# Reworking a nanobody against a Burkholderia ankyrin repeat protein, swap by swap

The surface to think about here is a mostly greasy patch on helices, bordered by polar loops. It belongs to an ankyrin repeat domain-containing protein from Burkholderia, and the binder covering it is a nanobody (VHH). Nothing below was measured: the structures are models, and each call on binding is computed from how a structure prediction model rated the interface.

Target sequence: MHDAILEDGSEIFEKVLSWYSSRGVVDDPDINGITPLSSALKFGKVERVERLIDSGANMLSVASNGVTPIKQALYCLEGEDVAISELDVLFKKGIAVSSSEIQDLVESAVFLGKKKVSKWIEDNVRLG

Starting binder: QVQLQESGGGLVQAGGSLKLSCTASGLIEHIQVMGWFRQIARKKREFVASIGRTGSGTNYLDSVKGRFIISRDDAKNTLYLQMNSLKPEDTAVYYCAAFEDVYYYSSSGPIFYWGQGTQVTVSS

This is the structural model for those sequences.
């Protein structure tokens, strides 16, 4: 599953996703304990993030490295616009996060110099 | 794996200056961003300033812009915060922080490292 997330062609990804989904193993981690959803978020594969969630990937799963999906979207390697698109997907799909987690996310975005992300969160995410 | 040691705190009168230092040691090769947070009494910790690898990409809390200058000396693995025109509102414990990039190491997550803090007290 994880190699398919990085493939350029969506046909390969969709075939592998269908195989994993039919077996109920869409969240099965790789040898390093990283879930497919976390890998897609890290590498900025926004459409594949959405497809994984629609196929039953758990948005609250914690990788063995302790990183949640919402944090992994912040740590996306493809830049702020992609990170925002990933966060938008997670929130539109109904990820459940506390107000303290949102505040931690904003503070981390500012520290990392991700000002577009921090502003987007403030403008688009209801704080409790 | 990464240790951060702050120094340079103390008591100063309003309008004065202090320079904080933070020396990083240990497995520091993957640190991408370093910076400062502060804990004002009875408030949550807040971001103050950060600086990226090789000194590029500085960010500041709006209330300290133009008064505080973050810099780093990569040869000494030391982060600095020059604090000028200090106000009583700047009184806080200042914490050094570092962020490790996990891109190359699948077994470690993104990690924030924290120093123990140094007290800055600005008297009126």
């Amino acid at each position: 599953m994880h190699d398919a997330i990085l493939e350029d062609g969506s046909e390969i990804f969709e075939k592998v996703l269908s195989w994993y989904s039919s077996r109920g193993v869409v969240d099965d981690p790789d040898i390093n304990g990283i879930t497919p959803l976390s890998s897609a978020l890290k590498f900025g594969k926004v459409e594949r993030v959405e497809r994984l969630i629609d196929s039953g990937a758990n948005m609250l799963s914690v990788a063995s490295n302790g990183v949640t999906p919402i944090k992994q979207a912040l740590y996306c390697l493809e830049g702020e616009d992609v990170a925002i698109s990933e966060l938008d997907v997670l929130f539109k799909k109904g990820i459940a996060v506390s107000s303290s987690e949102i505040q931690d996310l904003v503070e981390s975005a500012v520290f990392l110099g991700k000002k577009k992300v921090s502003k987007w969160i403030e403008d688009n995410v209801r704080l409790g | 794996q990464v240790q951060l040691q702050e120094s340079g705190g103390g008591l100063v009168q309003a309008g004065g200056s202090l320079k904080l230092s933070c020396t990083a040691s240990g497995l520091i090769e993957h640190i991408q961003v370093m910076g400062w947070f502060r804990q004002i009494a009875r408030k949550k910790r807040e971001f103050v300033a950060s600086i990226g690898r090789t000194g590029s990409g500085t960010n500041y809390l709006d209330s300290v812009k133009g008064r505080f200058i973050i810099s780093r000396d990569d040869a000494k693995n030391t982060l600095y915060l020059q604090m000028n025109s200090l106000k009583p509102e700047d009184t806080a414990v200042y914490y050094c922080a570092a962020f490790e990039d996990v891109y190359y190491y699948s077994s470690s997550g993104p990690i924030f490292y924290w120093g123990q803090g140094t007290q800055v007290t600005v008297s009126s």

Numbering runs straight along each chain, so it won't match the usual antibody schemes.

At the start, the target's F111 was the hub. The binder's V33, F37, F47, S50, A97 and F112 all met it, and S50's side chain also hydrogen-bonded to its backbone. Binder F99 rested against target Y75 and L112, Y103 against F43 and L77, and P110 against V67 and Y75. Two swaps were made per trial, always on the best design so far, which I'll call the baseline.

## Trial 1: S50L + G109R

S50L + G109R on the binder: predicted binding far down vs. the baseline, which stayed as it was. The model gave no dependable pose, so there are no new contacts to read. S50, in CDR2, had bonded to F111's backbone through its side chain. Leucine can't hydrogen-bond that way, which may be part of the problem. G109, in CDR3, had only grazed target N65, and its change to a large, charged arginine could also have hurt.

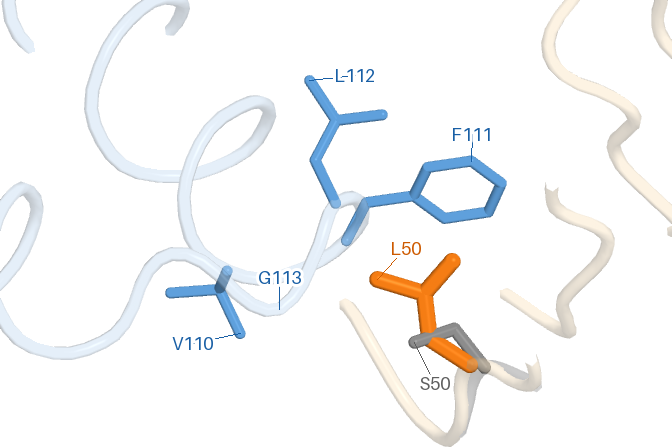
S50L beside target residues V110, F111, L112 and G113, laid onto the baseline's pose, with the old side chain gray, the new one orange and the target's residues blue. Dashes in these pictures mark polar contacts in a single prediction; the text follows the consensus of the predictions, so the two can differ.

## Trial 2: M34I + F99I

Against the baseline, the M34I + F99I variant lost heavily on predicted affinity, and the baseline was kept. Again the model couldn't settle on a pose. F99, in CDR3, had lain against target Y75 and L112, while M34, in CDR1, made only light contact with F111. Isoleucine is greasy but not aromatic, so losing the ring at 99 is a plausible cause, though the pair doesn't isolate it.

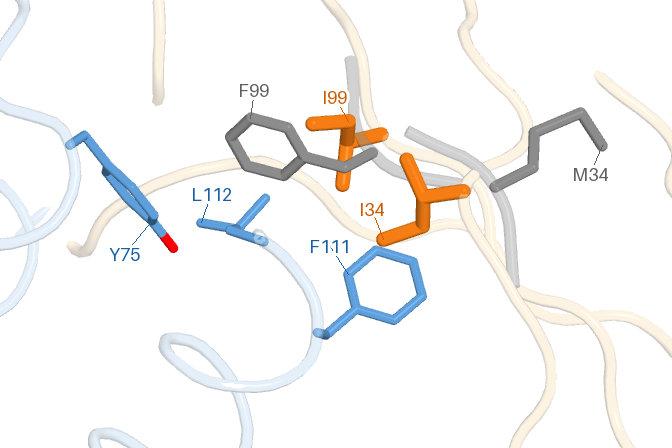
M34I and F99I near target residues Y75, F111 and L112, laid onto the baseline's pose.

## Trial 3: V33H + G35R

The binder was changed by V33H + G35R. What followed for predicted binding was severe impairment, so neither swap was carried forward. V33 had sat against target F111 and L112, and G35, also in CDR1, just brushed F111. No reliable pose came back. Arginine is bulky and charged where there had been no side chain at all, which probably suits this greasy spot badly.

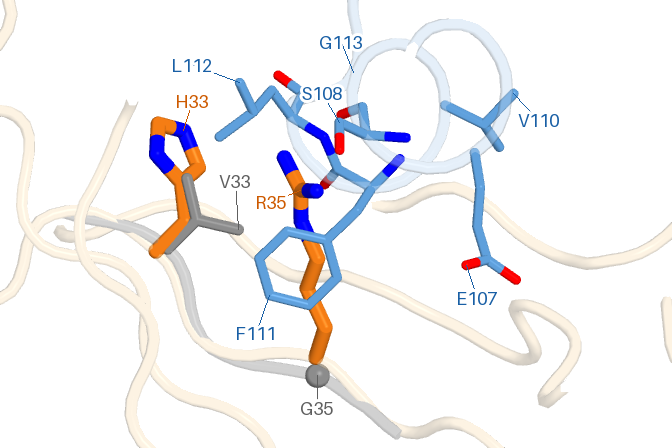
V33H and G35R near target residues E107, S108, V110, F111, L112 and G113, laid onto the baseline's pose.

## Trial 4: G35N + S106A

G35N + S106A on the binder: predicted binding far down vs. the baseline, which stood. S106, in CDR3, had no steady contact with the target to lose. G35 lay lightly by F111, and asparagine there is polar and larger than glycine. That makes G35N the likelier culprit, but with no trustworthy pose it remains a guess.

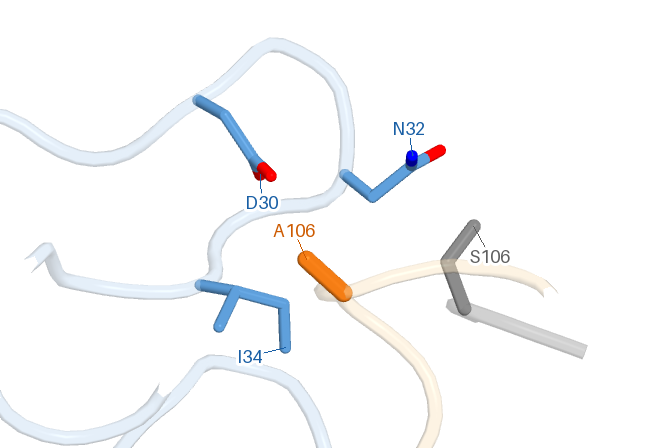
S106A near target residues D30, N32 and I34, laid onto the baseline's pose.

## Trial 5: G35F + F99K

Against the baseline, the G35F + F99K variant lost by a wide margin on predicted affinity and was dropped. F99 had been an aromatic partner for target Y75 and L112. Lysine swaps that ring for a flexible charged chain, a likely poor match for L112. G35F added bulk beside F111 in the same trial, and the model offered no firm pose to separate the two.

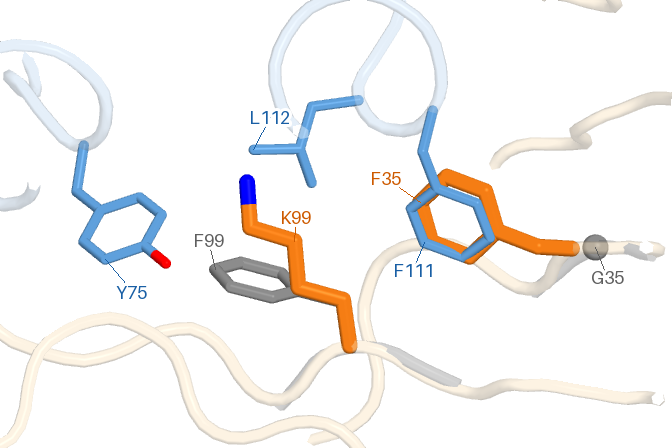
G35F and F99K near target residues Y75, F111 and L112, laid onto the baseline's pose.

## Trial 6: Y105S + F112W

The binder was changed by Y105S + F112W. What followed for predicted binding was enhancement, and the pair became the new baseline. F112, in CDR3, had rested on target F111. W112 kept that contact and added a hydrogen bond to Y75, which phenylalanine's side chain can't make. Residue 105 had no steady contact before or after, so the tryptophan is the more obvious source of the gain, though not a proven one.

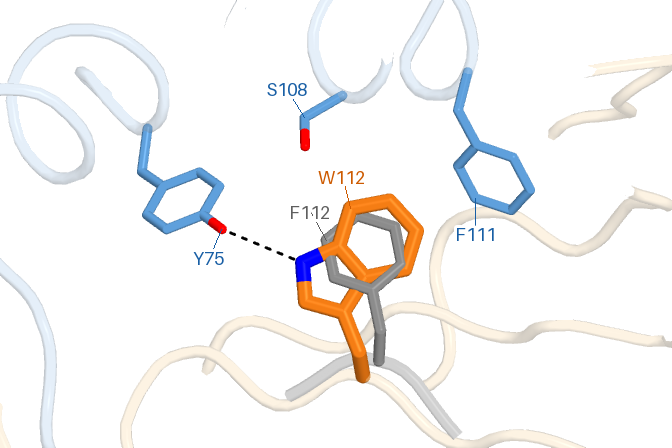
F112W near target residues Y75, S108 and F111.

## Trial 7: S50L + Y104F

S50L + Y104F on the binder: predicted binding sharply down vs. the baseline, which was retained. S50L was back with a different partner, and the pose was again unreliable. Y104, in CDR3, had only skimmed target K42, so losing S50's bond to F111's backbone looks like the larger cost.

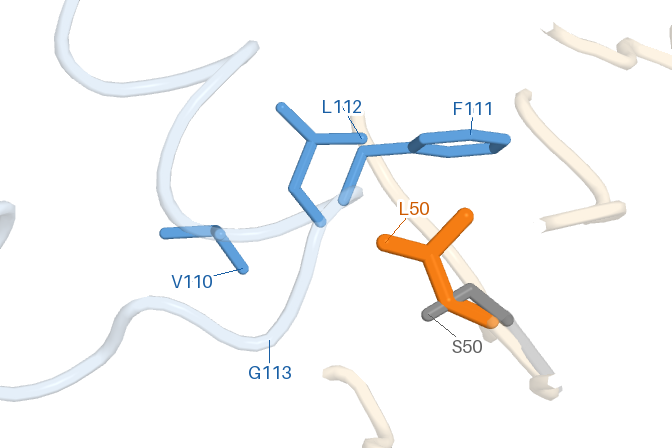
S50L near target residues V110, F111, L112 and G113, laid onto the baseline's pose.

## Trial 8: G35Y + P110I

Against the baseline, the G35Y + P110I variant lost on predicted affinity, plainly but not drastically, and wasn't kept. This time there was a pose to read, and it had shifted. Y35 now lay on target L112, while I110 still met V67 and Y75 as P110 had. The bulk of tyrosine at 35 may have forced the shift.

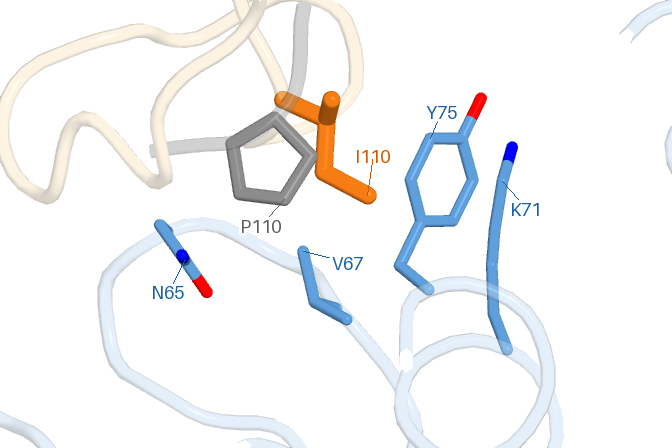
P110I near target residues N65, V67, K71 and Y75.

## Trial 9: S50D + N59R

The binder was changed by S50D + N59R. What followed for predicted binding was severe impairment, and the baseline held. S50 had bonded to F111's backbone; N59, also in CDR2, had touched V110, F111, G113 and K115 only lightly. With no dependable pose, the best inference is charge: aspartate faces greasy F111, and arginine arrives near the like-charged K115.

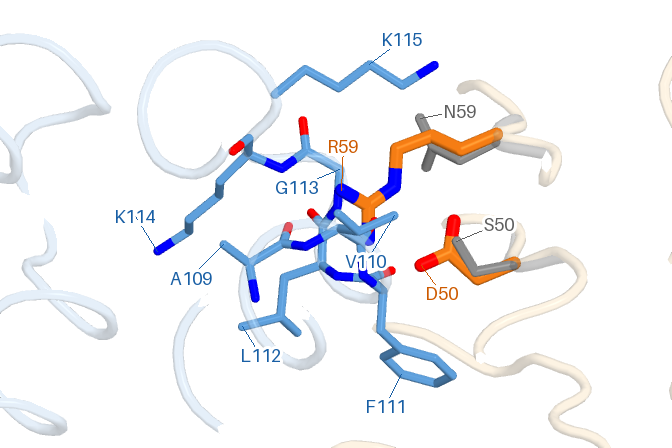
S50D and N59R near target residues A109 to K115, laid onto the baseline's pose.

## Trial 10: V102G + G109L

V102G + G109L on the binder: predicted binding up vs. the baseline, so both swaps were carried forward. In CDR3, G102's backbone now hydrogen-bonded to target K42, which V102 had merely grazed. L109 settled against I34 and N65, where glycine had no side chain to offer. Nearby, D101 reached L77, and the backbones of S105 and S106 bonded to K42. Extra greasy contact and a better-seated loop both fit the gain.

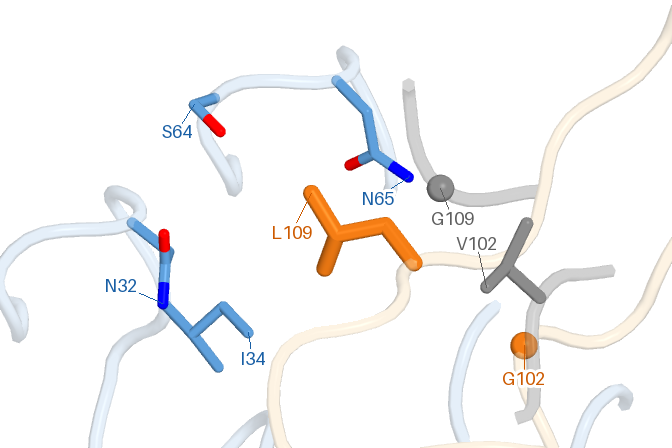
V102G and G109L near target residues N32, I34, S64 and N65.

## Trial 11: G35F + S107H

Against the baseline, the G35F + S107H variant lost badly on predicted affinity and was set aside. S107, in CDR3, had been in contact with target N32, and histidine is a good deal larger. G35F was in its second pairing, again placing a big ring near F111. Crowding is a fair suspicion at either site, but no solid pose came back to check.

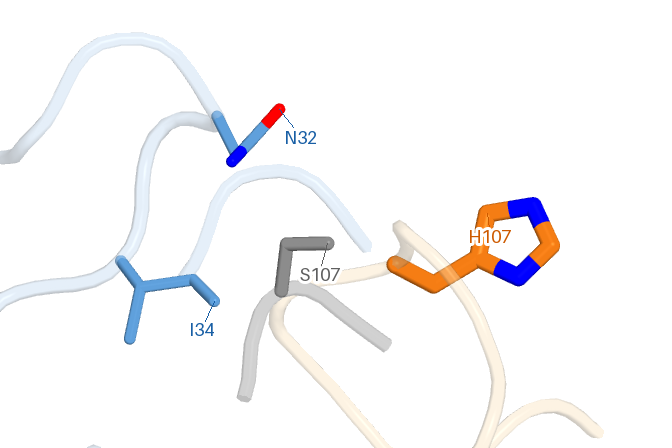
S107H near target residues N32 and I34, laid onto the baseline's pose.

## Trial 12: Y103K + I111T

The binder was changed by Y103K + I111T. What followed for predicted binding was enhancement, and this became the baseline. The contacts don't explain it. K103 lay against target L77 just as Y103 had, and residue 111 had no steady contact either way. Two hydrogen bonds even vanished: K44 to S100's backbone, and S106's backbone to K42.

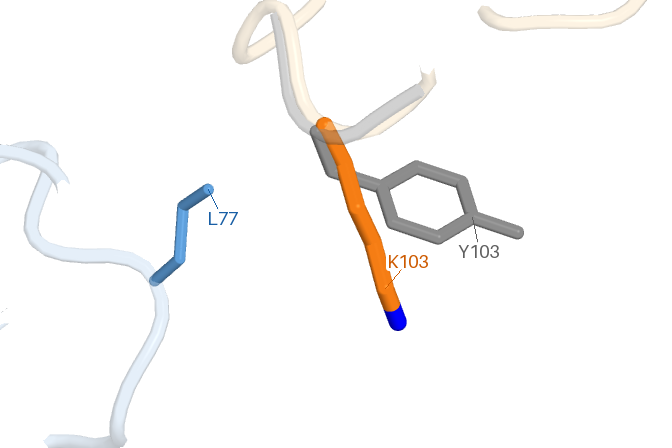
Y103K near target residue L77.

## Trial 13: V33P + S50W

V33P + S50W on the binder: predicted binding far down vs. the baseline, which didn't change. V33 had touched F111 and L112, and S50 had both touched F111 and bonded to its backbone. Tryptophan is far larger than serine, so it probably doesn't fit in that tight spot. Proline's rigidity in CDR1 may have added to the damage; without a firm pose, the two can't be told apart.

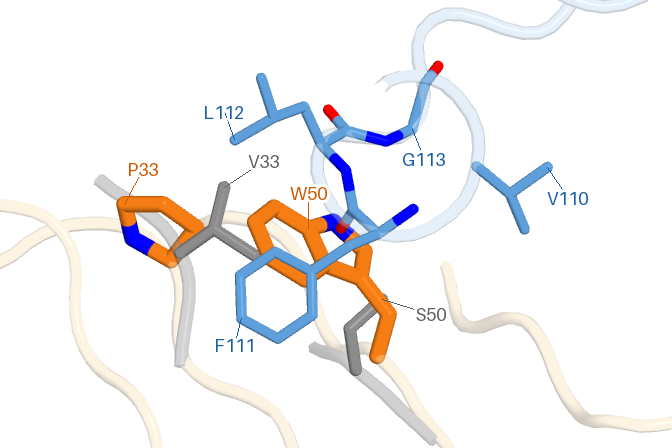
V33P and S50W near target residues V110, F111, L112 and G113, laid onto the baseline's pose.

## Trial 14: S105A + P110A

Against the baseline, the S105A + P110A variant lost on predicted affinity, a clear step down, and was rejected. A110 kept its backbone hydrogen bond to target N65 and its contact with Y75. At 105, the backbone bond to K42 was gone, leaving a passing touch. That lost bond is the visible difference, though alanine's smaller surface at 110 may matter too.

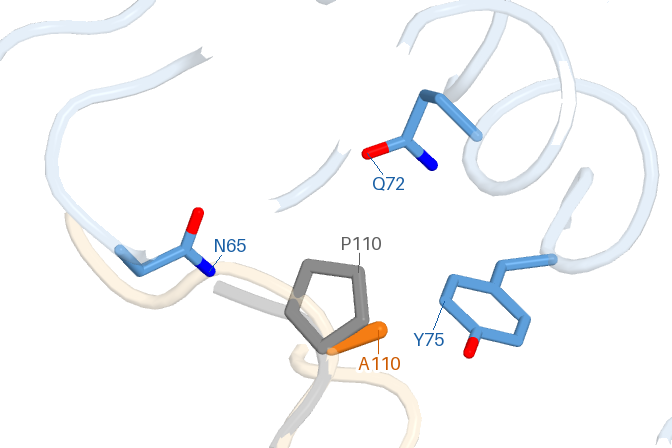
P110A near target residues N65, Q72 and Y75.

## Trial 15: S106P + S108A

The binder was changed by S106P + S108A. What followed for predicted binding was enhancement, and both swaps joined the baseline. S106 had only brushed I34, K42 and F43. P106 sat firmly on F43 and bonded to K42 through its backbone. A108 kept the backbone bond to K42 that S108 had. Proline's greasier surface against F43 is a sensible reason for the gain.

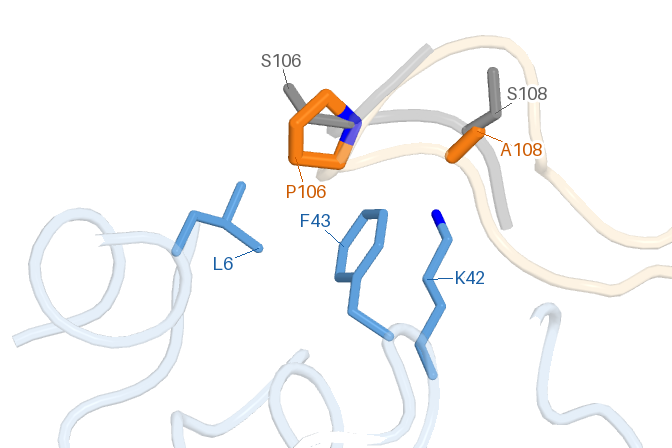
S106P and S108A near target residues L6, K42 and F43.

## Trial 16: D101F + W112Y

D101F + W112Y on the binder: predicted binding far down vs. the baseline, which was kept. F101 touched more of the target than D101 had, reaching Y75, L112 and K114 as well as L77. Y112 stayed on F111 but lost W112's hydrogen bond to Y75. That loss may contribute, but more contact at 101 clearly didn't rescue the design.

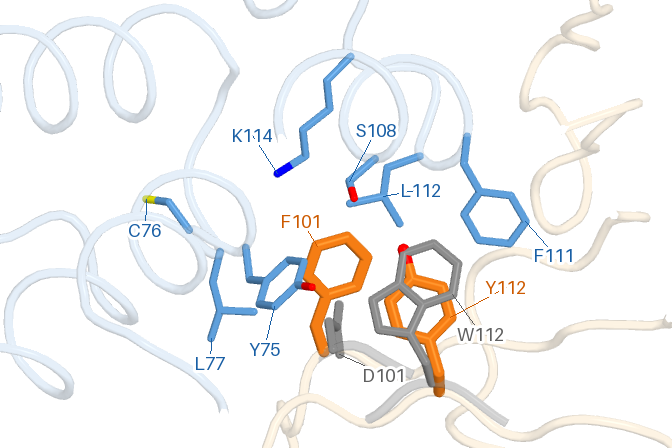
D101F and W112Y near target residues Y75, C76, L77, S108, F111, L112 and K114.

## Trial 17: V33T + R53V

Against the baseline, the V33T + R53V variant roughly tied on predicted affinity, so the baseline stayed. T33 held on to F111 but let go of L112, as might be expected from a more polar side chain. Residue 53, in CDR2, had no steady contact before or after.

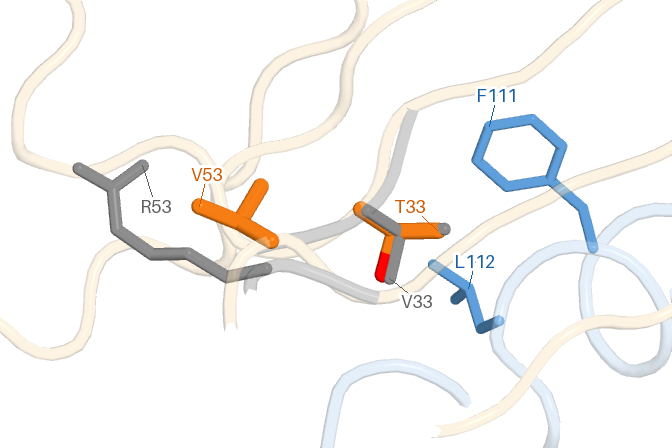
V33T and R53V near target residues F111 and L112.

## Trial 18: P106R + P110L

The binder was changed by P106R + P110L. What followed for predicted binding was severe impairment, and the baseline stood. On paper the contacts look decent: R106 formed a salt bridge with target D3 and touched L6 and F43, L110 kept P110's contacts, and W112 now lay against Y75. The backbone bond from 106 to K42 was lost, but that alone hardly accounts for so large a drop.

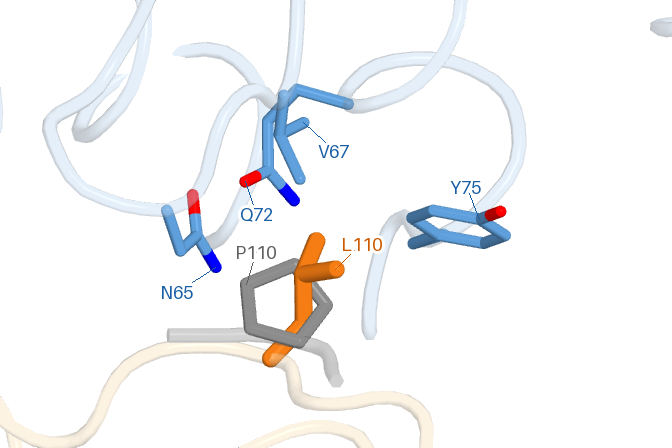
P110L near target residues N65, V67, Q72 and Y75.

## The best design

The best design was the baseline set in trial 15, predicted to bind far better than the start. It carries Y105S, F112W, V102G, G109L, Y103K, I111T, S106P and S108A.

Final binder: QVQLQESGGGLVQAGGSLKLSCTASGLIEHIQVMGWFRQIARKKREFVASIGRTGSGTNYLDSVKGRFIISRDDAKNTLYLQMNSLKPEDTAVYYCAAFEDGKYSPSALPTWYWGQGTQVTVSS

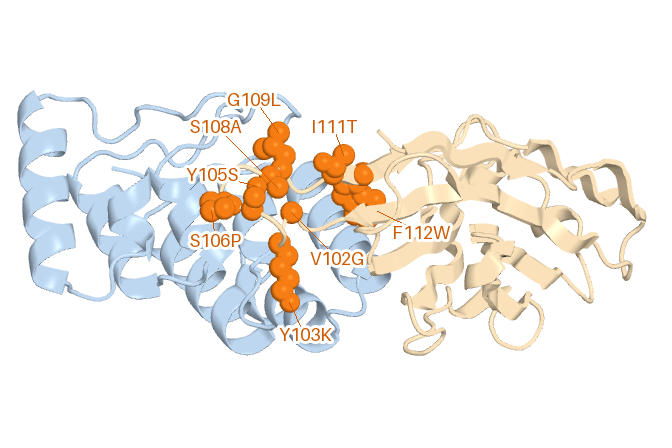
The whole final complex, with the target pale blue, the binder pale orange and the side chains that differ from the start as orange spheres.

## What this target wants from a binder

The predictions favor building around target F111. Position 50 appears to want a small side chain that can hydrogen-bond to F111's backbone: leucine, aspartate and tryptophan all came with large losses, always alongside another swap. Keep glycine at 35, since every larger residue tried there sat in a losing pair. Position 33 looks more forgiving, as threonine roughly tied with valine.

In CDR3, an aromatic at 99 suits Y75 and L112, and tryptophan at 112 suits F111 and Y75. Leucine at 109 fits the edge formed by I34 and N65, and proline at 106 fits F43. Proline at 110 is the cautious choice, because isoleucine, alanine and leucine all appeared in losing pairs. The loop's backbone bonds to K42 seem worth protecting.

Avoid adding bulk at 35 or 50, or charge against the F111 and L112 patch. And don't judge a swap by contacts alone: D101F and P106R both gained some in variants predicted to be far worse.